Target, a SiaC family regulatory phosphoprotein domain-containing protein from unclassified Bacteroidota: MKPLIIEPTFDTPEIVLDKQKGHFSFSGRSMPENPKEFFNPIIEWIDSYMKNPLNETHVIFKLEYFNTVSSRRIMEILEQFSELLNSGNKIKIDWYYEENDLDMKKAGEEFSIIVGIPIETLIVN

Starting nanobody, numbered sequentially along its chain: QVQLVESGGGSVQPGGSLRLSCVVSGYTSGFHLYGWFRQVPGKGLEWVSGIWSDGDRTYYADSVKGRFTISQDNAKNTVYLQMNSLKPEDTAMYYCAAVEFSDETSSIDIYWGKGTQVTVSS

The two are predicted to dock like this:
Amino acid sequence: MKPLIIEPTFDTPEIVLDKQKGHFSFSGRSMPENPKEFFNPIIEWIDSYMKNPLNETHVIFKLEYFNTVSSRRIMEILEQFSELLNSGNKIKIDWYYEENDLDMKKAGEEFSIIVGIPIETLIVN
Amino acid sequence: QVQLVESGGGSVQPGGSLRLSCVVSGYTSGFHLYGWFRQVPGKGLEWVSGIWSDGDRTYYADSVKGRFTISQDNAKNTVYLQMNSLKPEDTAMYYCAAVEFSDETSSIDIYWGKGTQVTVSS
């Protein structure tokens, strides 16, 4: 399965989805001008991954900012990964926040509640 | 302020049905997602179902899929949970929630109702 690697821009996050290396990360700022065009390949990649996932999947979110449209897509992505719990696979989700960004910490906690999966919130540095 | 008021709880025998209602009132720029949650004494809060406010998609926990149906009537600012084929393990306090996303702080605000009790026993 080919990795999906998207270089960051000021308005879009870095995406690394690599099954062979077991690396799954989302980092930077998310306010894409065309949200469907940006997120659809990501959602499609994850759908394909779910057909034959690793025994353990470790997902890292290290976001500096996301807008409301991105919140919806992040929830969809989290829901896709939550299917691993139903299939007996292991999932670990780490949600990083800057020490002075307690709103970002709260967002990780609220996503965990909304989707019903464990998310660990971790301070950057 | 935002207020969510659940109703429709009660006691029912296994196999029975109940319909929960949640009336949402108060000032806000708009909610993006509504949900139902439940809590059994001695256990944590369990997500049950969600619906996007534009009616685009509905979501269900595996434990209730096929038995429960979430819906909304935006003209009445009301969210519903139709619960069919109820089982003793569905006994819980049921909470309605409204979710607002914010662009300014990348934050998520969840507003909770006070809950309505559902008891399923013979």

All structures and effects on binding described here were computed, not measured.

## Mutant 1

His32Arg + Arg57Tyr + Ser102Tyr + Ile108Leu was predicted to leave binding about the same, and the starting design remained the parent sequence. Position 32 lost its contact with target Thr68. In CDR2, Tyr57 gave up a salt bridge to target Glu76 but also removed a positive charge near target Arg72, so the effects may have cancelled. Leu108 packed much as isoleucine had.

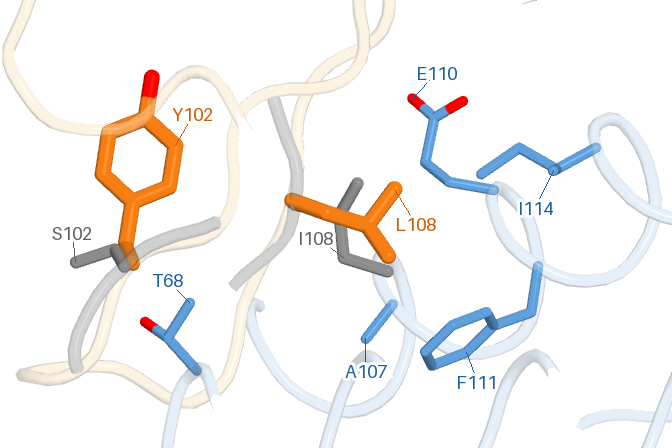
Ile108Leu and Ser102Tyr (old side chains gray, new orange) with target Thr68, Ala107, Glu110 and Phe111 (blue). Dashes in these pictures mark polar contacts in a single prediction; the text counts only contacts that most of the models share.

## Mutant 2

Tyr59Glu + Asp103Leu + Ser106Tyr + Ile108Val was predicted to weaken binding greatly, leaving no reliable model of the complex. In the parent sequence, CDR3 residues Asp103 and Ser106 hydrogen-bonded to the target's Tyr65–Thr68 stretch. Leucine's side chain cannot make such bonds, and Glu59 may have been repelled by target Glu79.

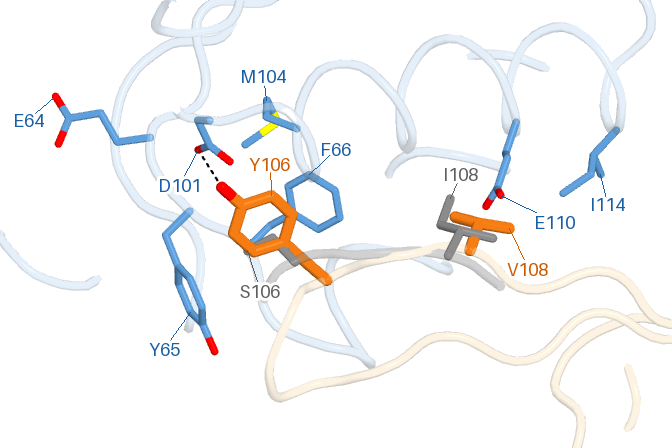
Ser106Tyr and Ile108Val with target Tyr65, Phe66, Met104 and Glu110.

## Mutant 3

Ser29Phe + Ile108Val was predicted to strengthen binding and became the parent sequence. Position 29 in CDR1 made no lasting contact before or after, while Val108 kept isoleucine's packing against target Ala107, Glu110 and Phe111. Binder Phe101 now also reached Phe111, perhaps because the smaller valine let CDR3 settle differently. This may have outweighed the loss of binder Arg57's salt bridge.

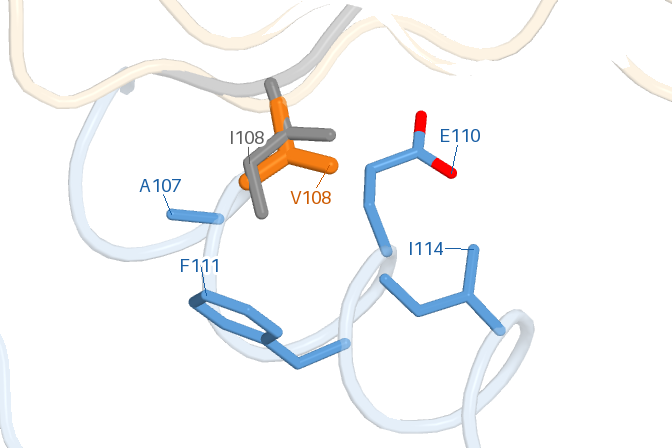
Ile108Val with target Ala107, Glu110, Phe111 and Ile114.

## Mutant 4

Leu33Phe + Arg57Val + Thr105Tyr + Ser106Asp was predicted to weaken binding and was discarded. Phe33 extended its packing from target Met75 to Ile114, but Asp106 lost serine's hydrogen bond to the backbone of target Phe66 and put a negative charge near target Asp103. That exchange probably hurt, as may the loss of a salt bridge between binder Asp56 and target Arg72.

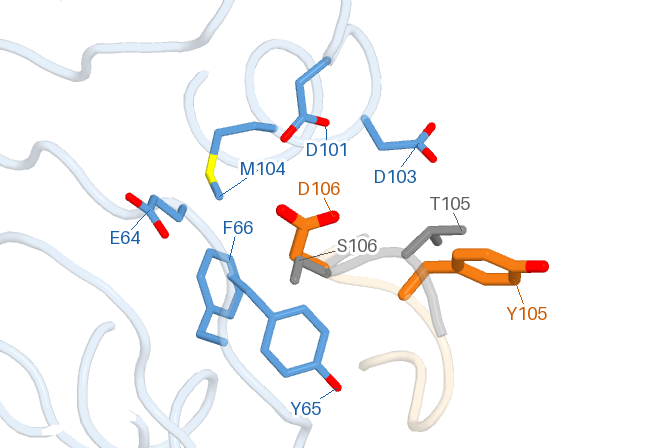
Ser106Asp and Thr105Tyr with target Phe66, Asp103 and Met104.

## Mutant 5

For Leu33Ser + Ser102Asp + Val108Thr, the prediction was much weaker binding, with no dependable pose. Leu33 had rested on target Met75, and Val108 against target Ala107 and Phe111. Polar hydroxyls are costly to bury on such greasy surfaces, which may explain the result.

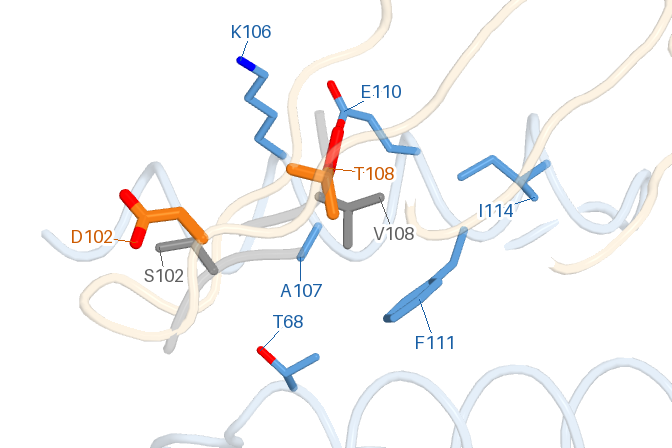
Val108Thr and Ser102Asp with target Thr68, Ala107 and Phe111.

## Mutant 6

Leu33Val + Asp103Leu + Thr105Tyr was predicted to weaken binding, so the parent sequence stayed. Val33 and Tyr105 kept their predecessors' partners, target Met75 and Asp103. Binder Leu103, however, merely leaned on target Thr68, where aspartate had hydrogen-bonded to Tyr65 and Thr68. New polar contacts from CDR2 to target Glu79 apparently did not offset this and the lost salt bridge from binder Asp56.

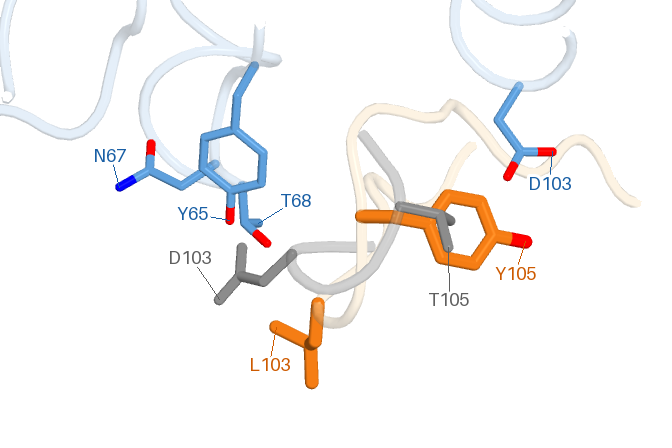
Asp103Leu and Thr105Tyr with target Tyr65, Asn67, Thr68 and Asp103.

## Mutant 7

His32Thr + Arg57Tyr + Phe101Tyr was predicted to weaken binding sharply. Phe101 had lain against target Thr68, Ser71, Phe111 and Ile114, whereas tyrosine kept only Ser71 and Phe111. Its added hydroxyl may fit this partly nonpolar site poorly. Thr32 also lost hold of target Thr68, so the cause was not isolated.

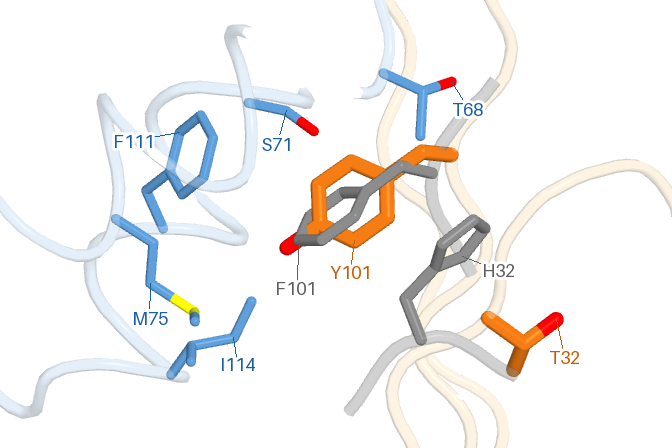
Phe101Tyr and His32Thr with target Thr68, Ser71, Phe111 and Ile114.

## Mutant 8

A large loss of binding was predicted for Ser106Gly + Val108Leu + Ile110Val, which could not be placed confidently on the target. Glycine removed the side chain that had met target Phe66 and may have loosened CDR3. Leucine at 108 had been tolerated in mutant 1, although reshaping neighboring position 110 at the same time could have disturbed the fit.

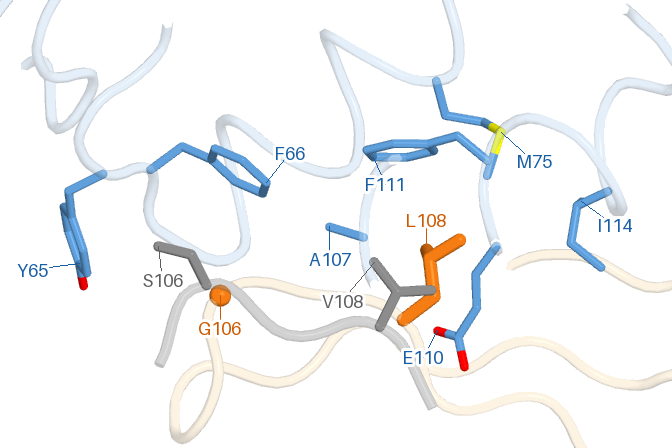
Val108Leu and Ser106Gly with target Phe66, Ala107, Glu110 and Phe111.

## Mutant 9

Tyr59Arg + Phe101Met + Asp109Tyr was predicted to weaken binding greatly. Arg59 gained hydrogen bonds to the backbone of target Ile114 and Val115. But Met101 left the phenylalanine's site for target Arg72 and Met75, and Tyr109 lost the salt bridge to target Lys106. These CDR3 losses probably outweighed the gain.

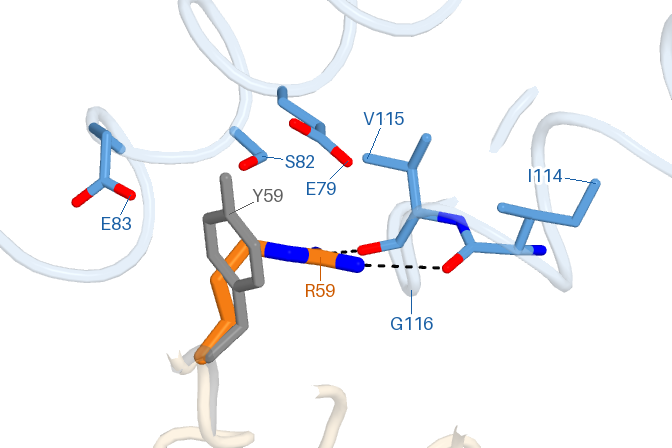
Tyr59Arg, with the old binder laid onto the new pose, near target Glu79, Ile114 and Val115.

## Mutant 10

With Trp52Gln + Asp56Tyr + Phe101Asn, predicted binding was far weaker and no convincing pose emerged. Trp52 had covered target Arg72 and Met75, and Asp56 had paired with Arg72. Losing that charge while replacing both Trp52 and Phe101 with smaller amides likely stripped away too much of the interface.

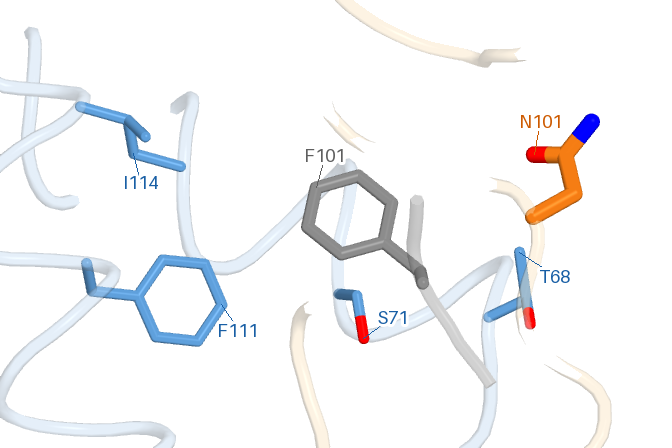
Phe101Asn, laid onto the parent sequence's pose, with target Thr68, Ser71, Phe111 and Ile114.

## Mutant 11

Asp56Tyr + Asp103Gln + Ser106Asp was predicted to weaken binding severely, again without a trustworthy pose. Tyrosine could not replace the charge facing target Arg72. Glutamine, though polar, may have been too long beside the target's Tyr65–Thr68 stretch, and Asp106 risked the same repulsion as in mutant 4.

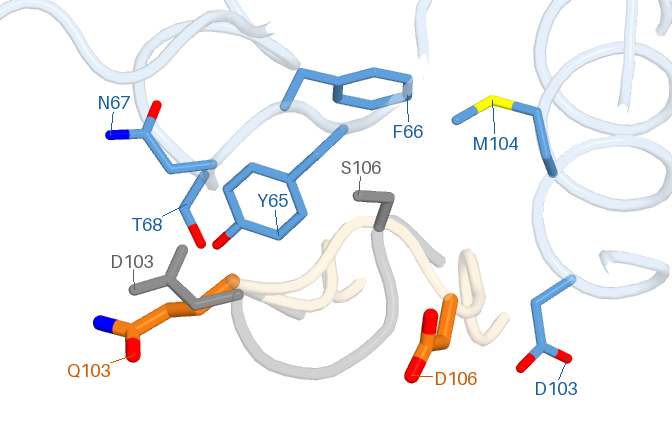
Ser106Asp and Asp103Gln with target Tyr65, Phe66, Thr68 and Asp103.

## Mutant 12

Tyr59Arg + Phe101Ile was predicted to weaken binding substantially. Arg59 hydrogen-bonded to target Ser82 but left Met75, and binder Asp56 lost its salt bridge. Ile101 touched target Thr68 and Met75 instead of reaching Phe111 and Ile114. Together with mutants 7 and 9, this suggested that the site needs phenylalanine's particular shape as well as its hydrophobicity.

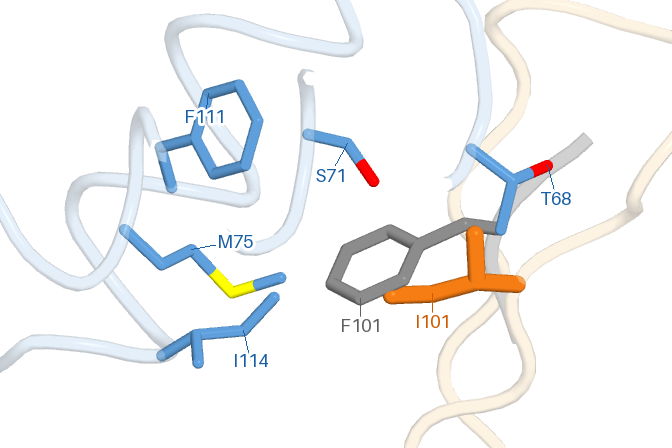
Phe101Ile with target Thr68, Met75, Phe111 and Ile114.

## Mutant 13

Leu33Tyr + Tyr59Leu + Ser107Ala + Ile110Val was predicted to strengthen binding and was carried forward as the parent sequence. Tyr33 kept target Met75, and Val110 held target Glu110 and Ile114 while releasing Ile113. Leu59 only grazed the target. Binder Ala107 gained packing on target Asp103, binder Thr105 hydrogen-bonded to that aspartate, and binder Arg57 regained its salt bridge to target Glu76. These additions may account for the improvement, though no single change can be credited.

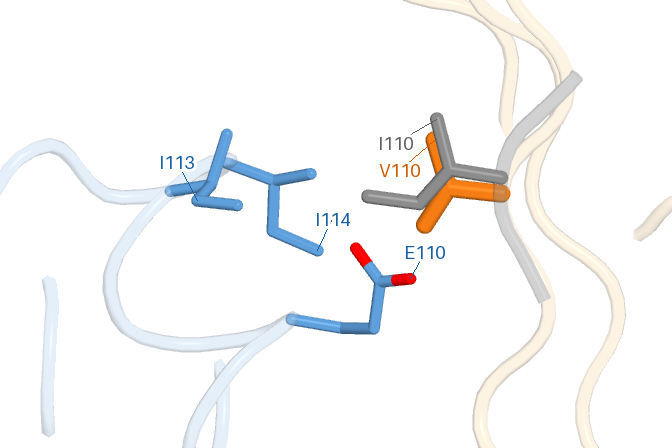
Ile110Val with target Glu110, Ile113 and Ile114.

## Mutant 14

His32Asn + Asp56Ser was predicted to weaken binding and was not kept. Ser56 offered target Arg72 a neutral hydrogen bond in place of a salt bridge, and Asn32 only brushed target Thr68, where histidine had packed. The lost charge pairing was a plausible cause.

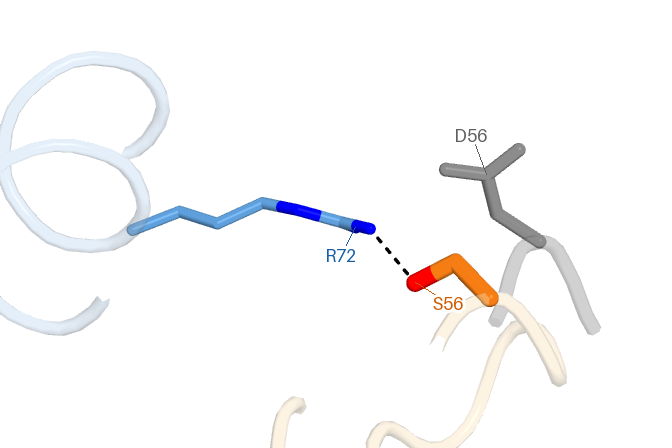
Asp56Ser with target Arg72.

## Mutant 15

Phe29Ser + Ala107Ser + Val108Ile + Val110Ile, which restored starting residues at each position, was predicted to weaken binding. Ser107 left target Asp103, Ile108 lost target Ala107, and binder Phe101 lost target Phe111. The larger isoleucines gained no partners, suggesting that the compact valines seated CDR3 better.

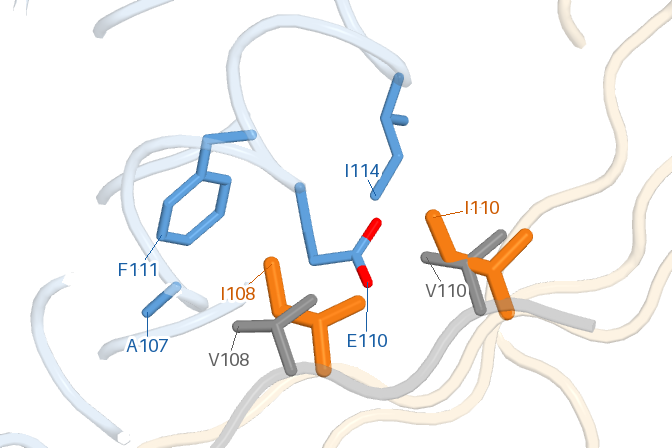
Val108Ile and Val110Ile with target Ala107, Glu110, Phe111 and Ile114.

## Mutant 16

Gly30Ser + Arg57Lys + Thr105Pro was predicted to strengthen binding, making it the new parent sequence. The contacts did not explain why. Ser30 stayed off the target, Lys57 lost the salt bridge to target Glu76, and Pro105 packed on target Asp103 without threonine's hydrogen bond. Binder Asp103 also traded backbone hydrogen bonds for packing on target Tyr65 and Asn67. Proline may have stiffened CDR3 in a suitable shape.

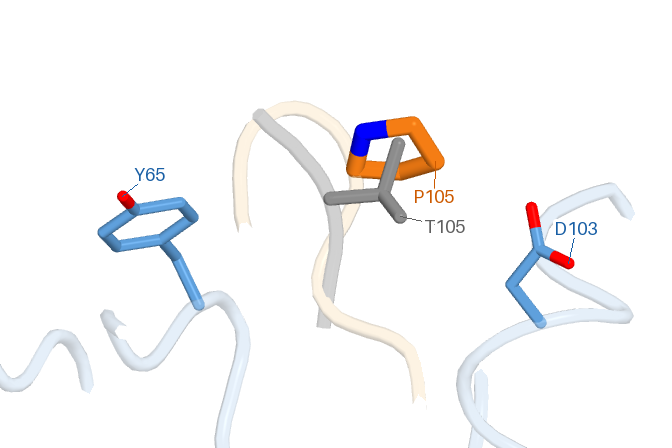
Thr105Pro with target Tyr65 and Asp103.

## Mutant 17

Phe101Tyr + Val108Leu + Val110Lys was predicted to weaken binding drastically and gave no credible pose. Phe101 and Val108 had shared target Phe111, so enlarging both may have crowded it. Lys110 could in principle pair with target Glu110, but it put a charge where valine had packed on target Ile114.

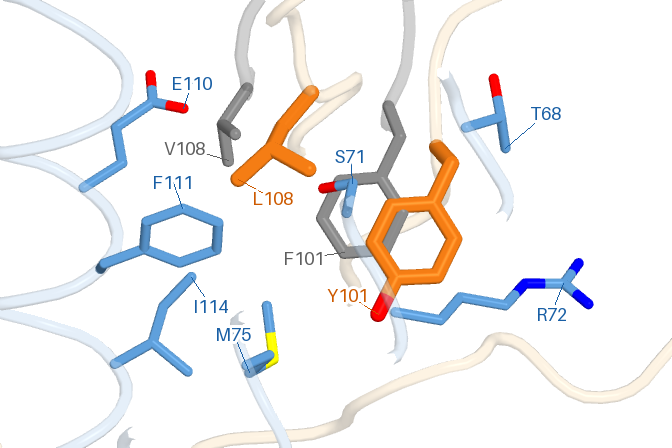
Phe101Tyr and Val108Leu with target Ser71, Glu110, Phe111 and Ile114.

## Mutant 18

Tyr33His + Asp109Ser was predicted to weaken binding, and the parent sequence was retained. His33 still packed on target Met75, but Ser109 lost the salt bridge to target Lys106 and found no replacement. The missing charge was the clearest explanation, although histidine's smaller, more polar ring may have contributed.

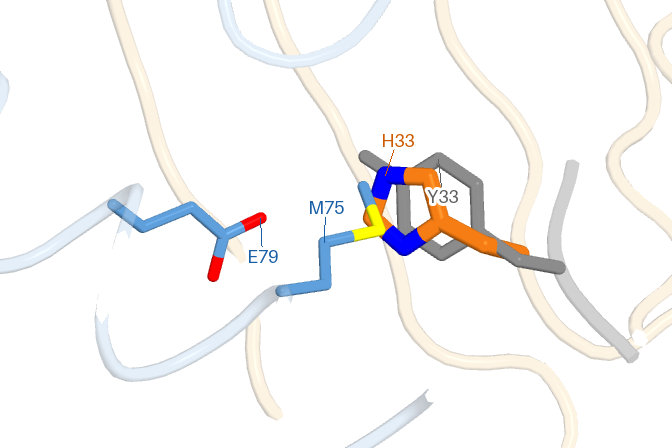
Tyr33His with target Met75 and Glu79.

## What the predictions favor

The best design was mutant 16, which included the changes from mutants 3 and 13. It had a confidently modelled interface and was predicted to bind far more strongly than the starting design.

Final sequence: QVQLVESGGGSVQPGGSLRLSCVVSGYTFSFHYYGWFRQVPGKGLEWVSGIWSDGDKTLYADSVKGRFTISQDNAKNTVYLQMNSLKPEDTAMYYCAAVEFSDEPSAVDVYWGKGTQVTVSS

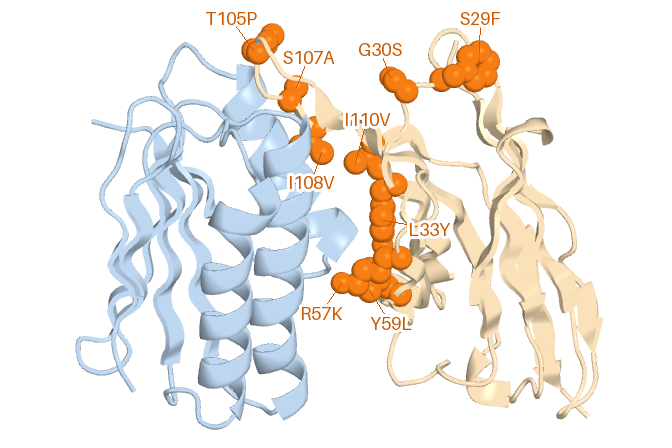
The final complex, with the target pale blue, the binder pale orange and side chains differing from the start as orange spheres.

The predictions favor nonpolar packing on the target's helices: binder Phe101 against Ser71 and Phe111, compact Val108 and Val110 along Ala107 to Ile114, and Tyr33 and Trp52 over Met75. Binder Val99, Phe37 and Trp112 complete the cover on target Ile113 and Ile114. Around this core, they favor aspartates at binder positions 54 and 56 for target Arg72, and at 109 for target Lys106. Short polar residues, binder Asp103 and Ser106, suit the target's Tyr65–Asn67 loop, with Pro105 alongside.

Since changes were always tested in groups, these preferences are inferences. The predictions argue against replacing binder Phe101 or Ser106, removing the aspartates at 56, 103 or 109, putting polar side chains at 108 or 110, and bringing a negative charge close to target Asp103.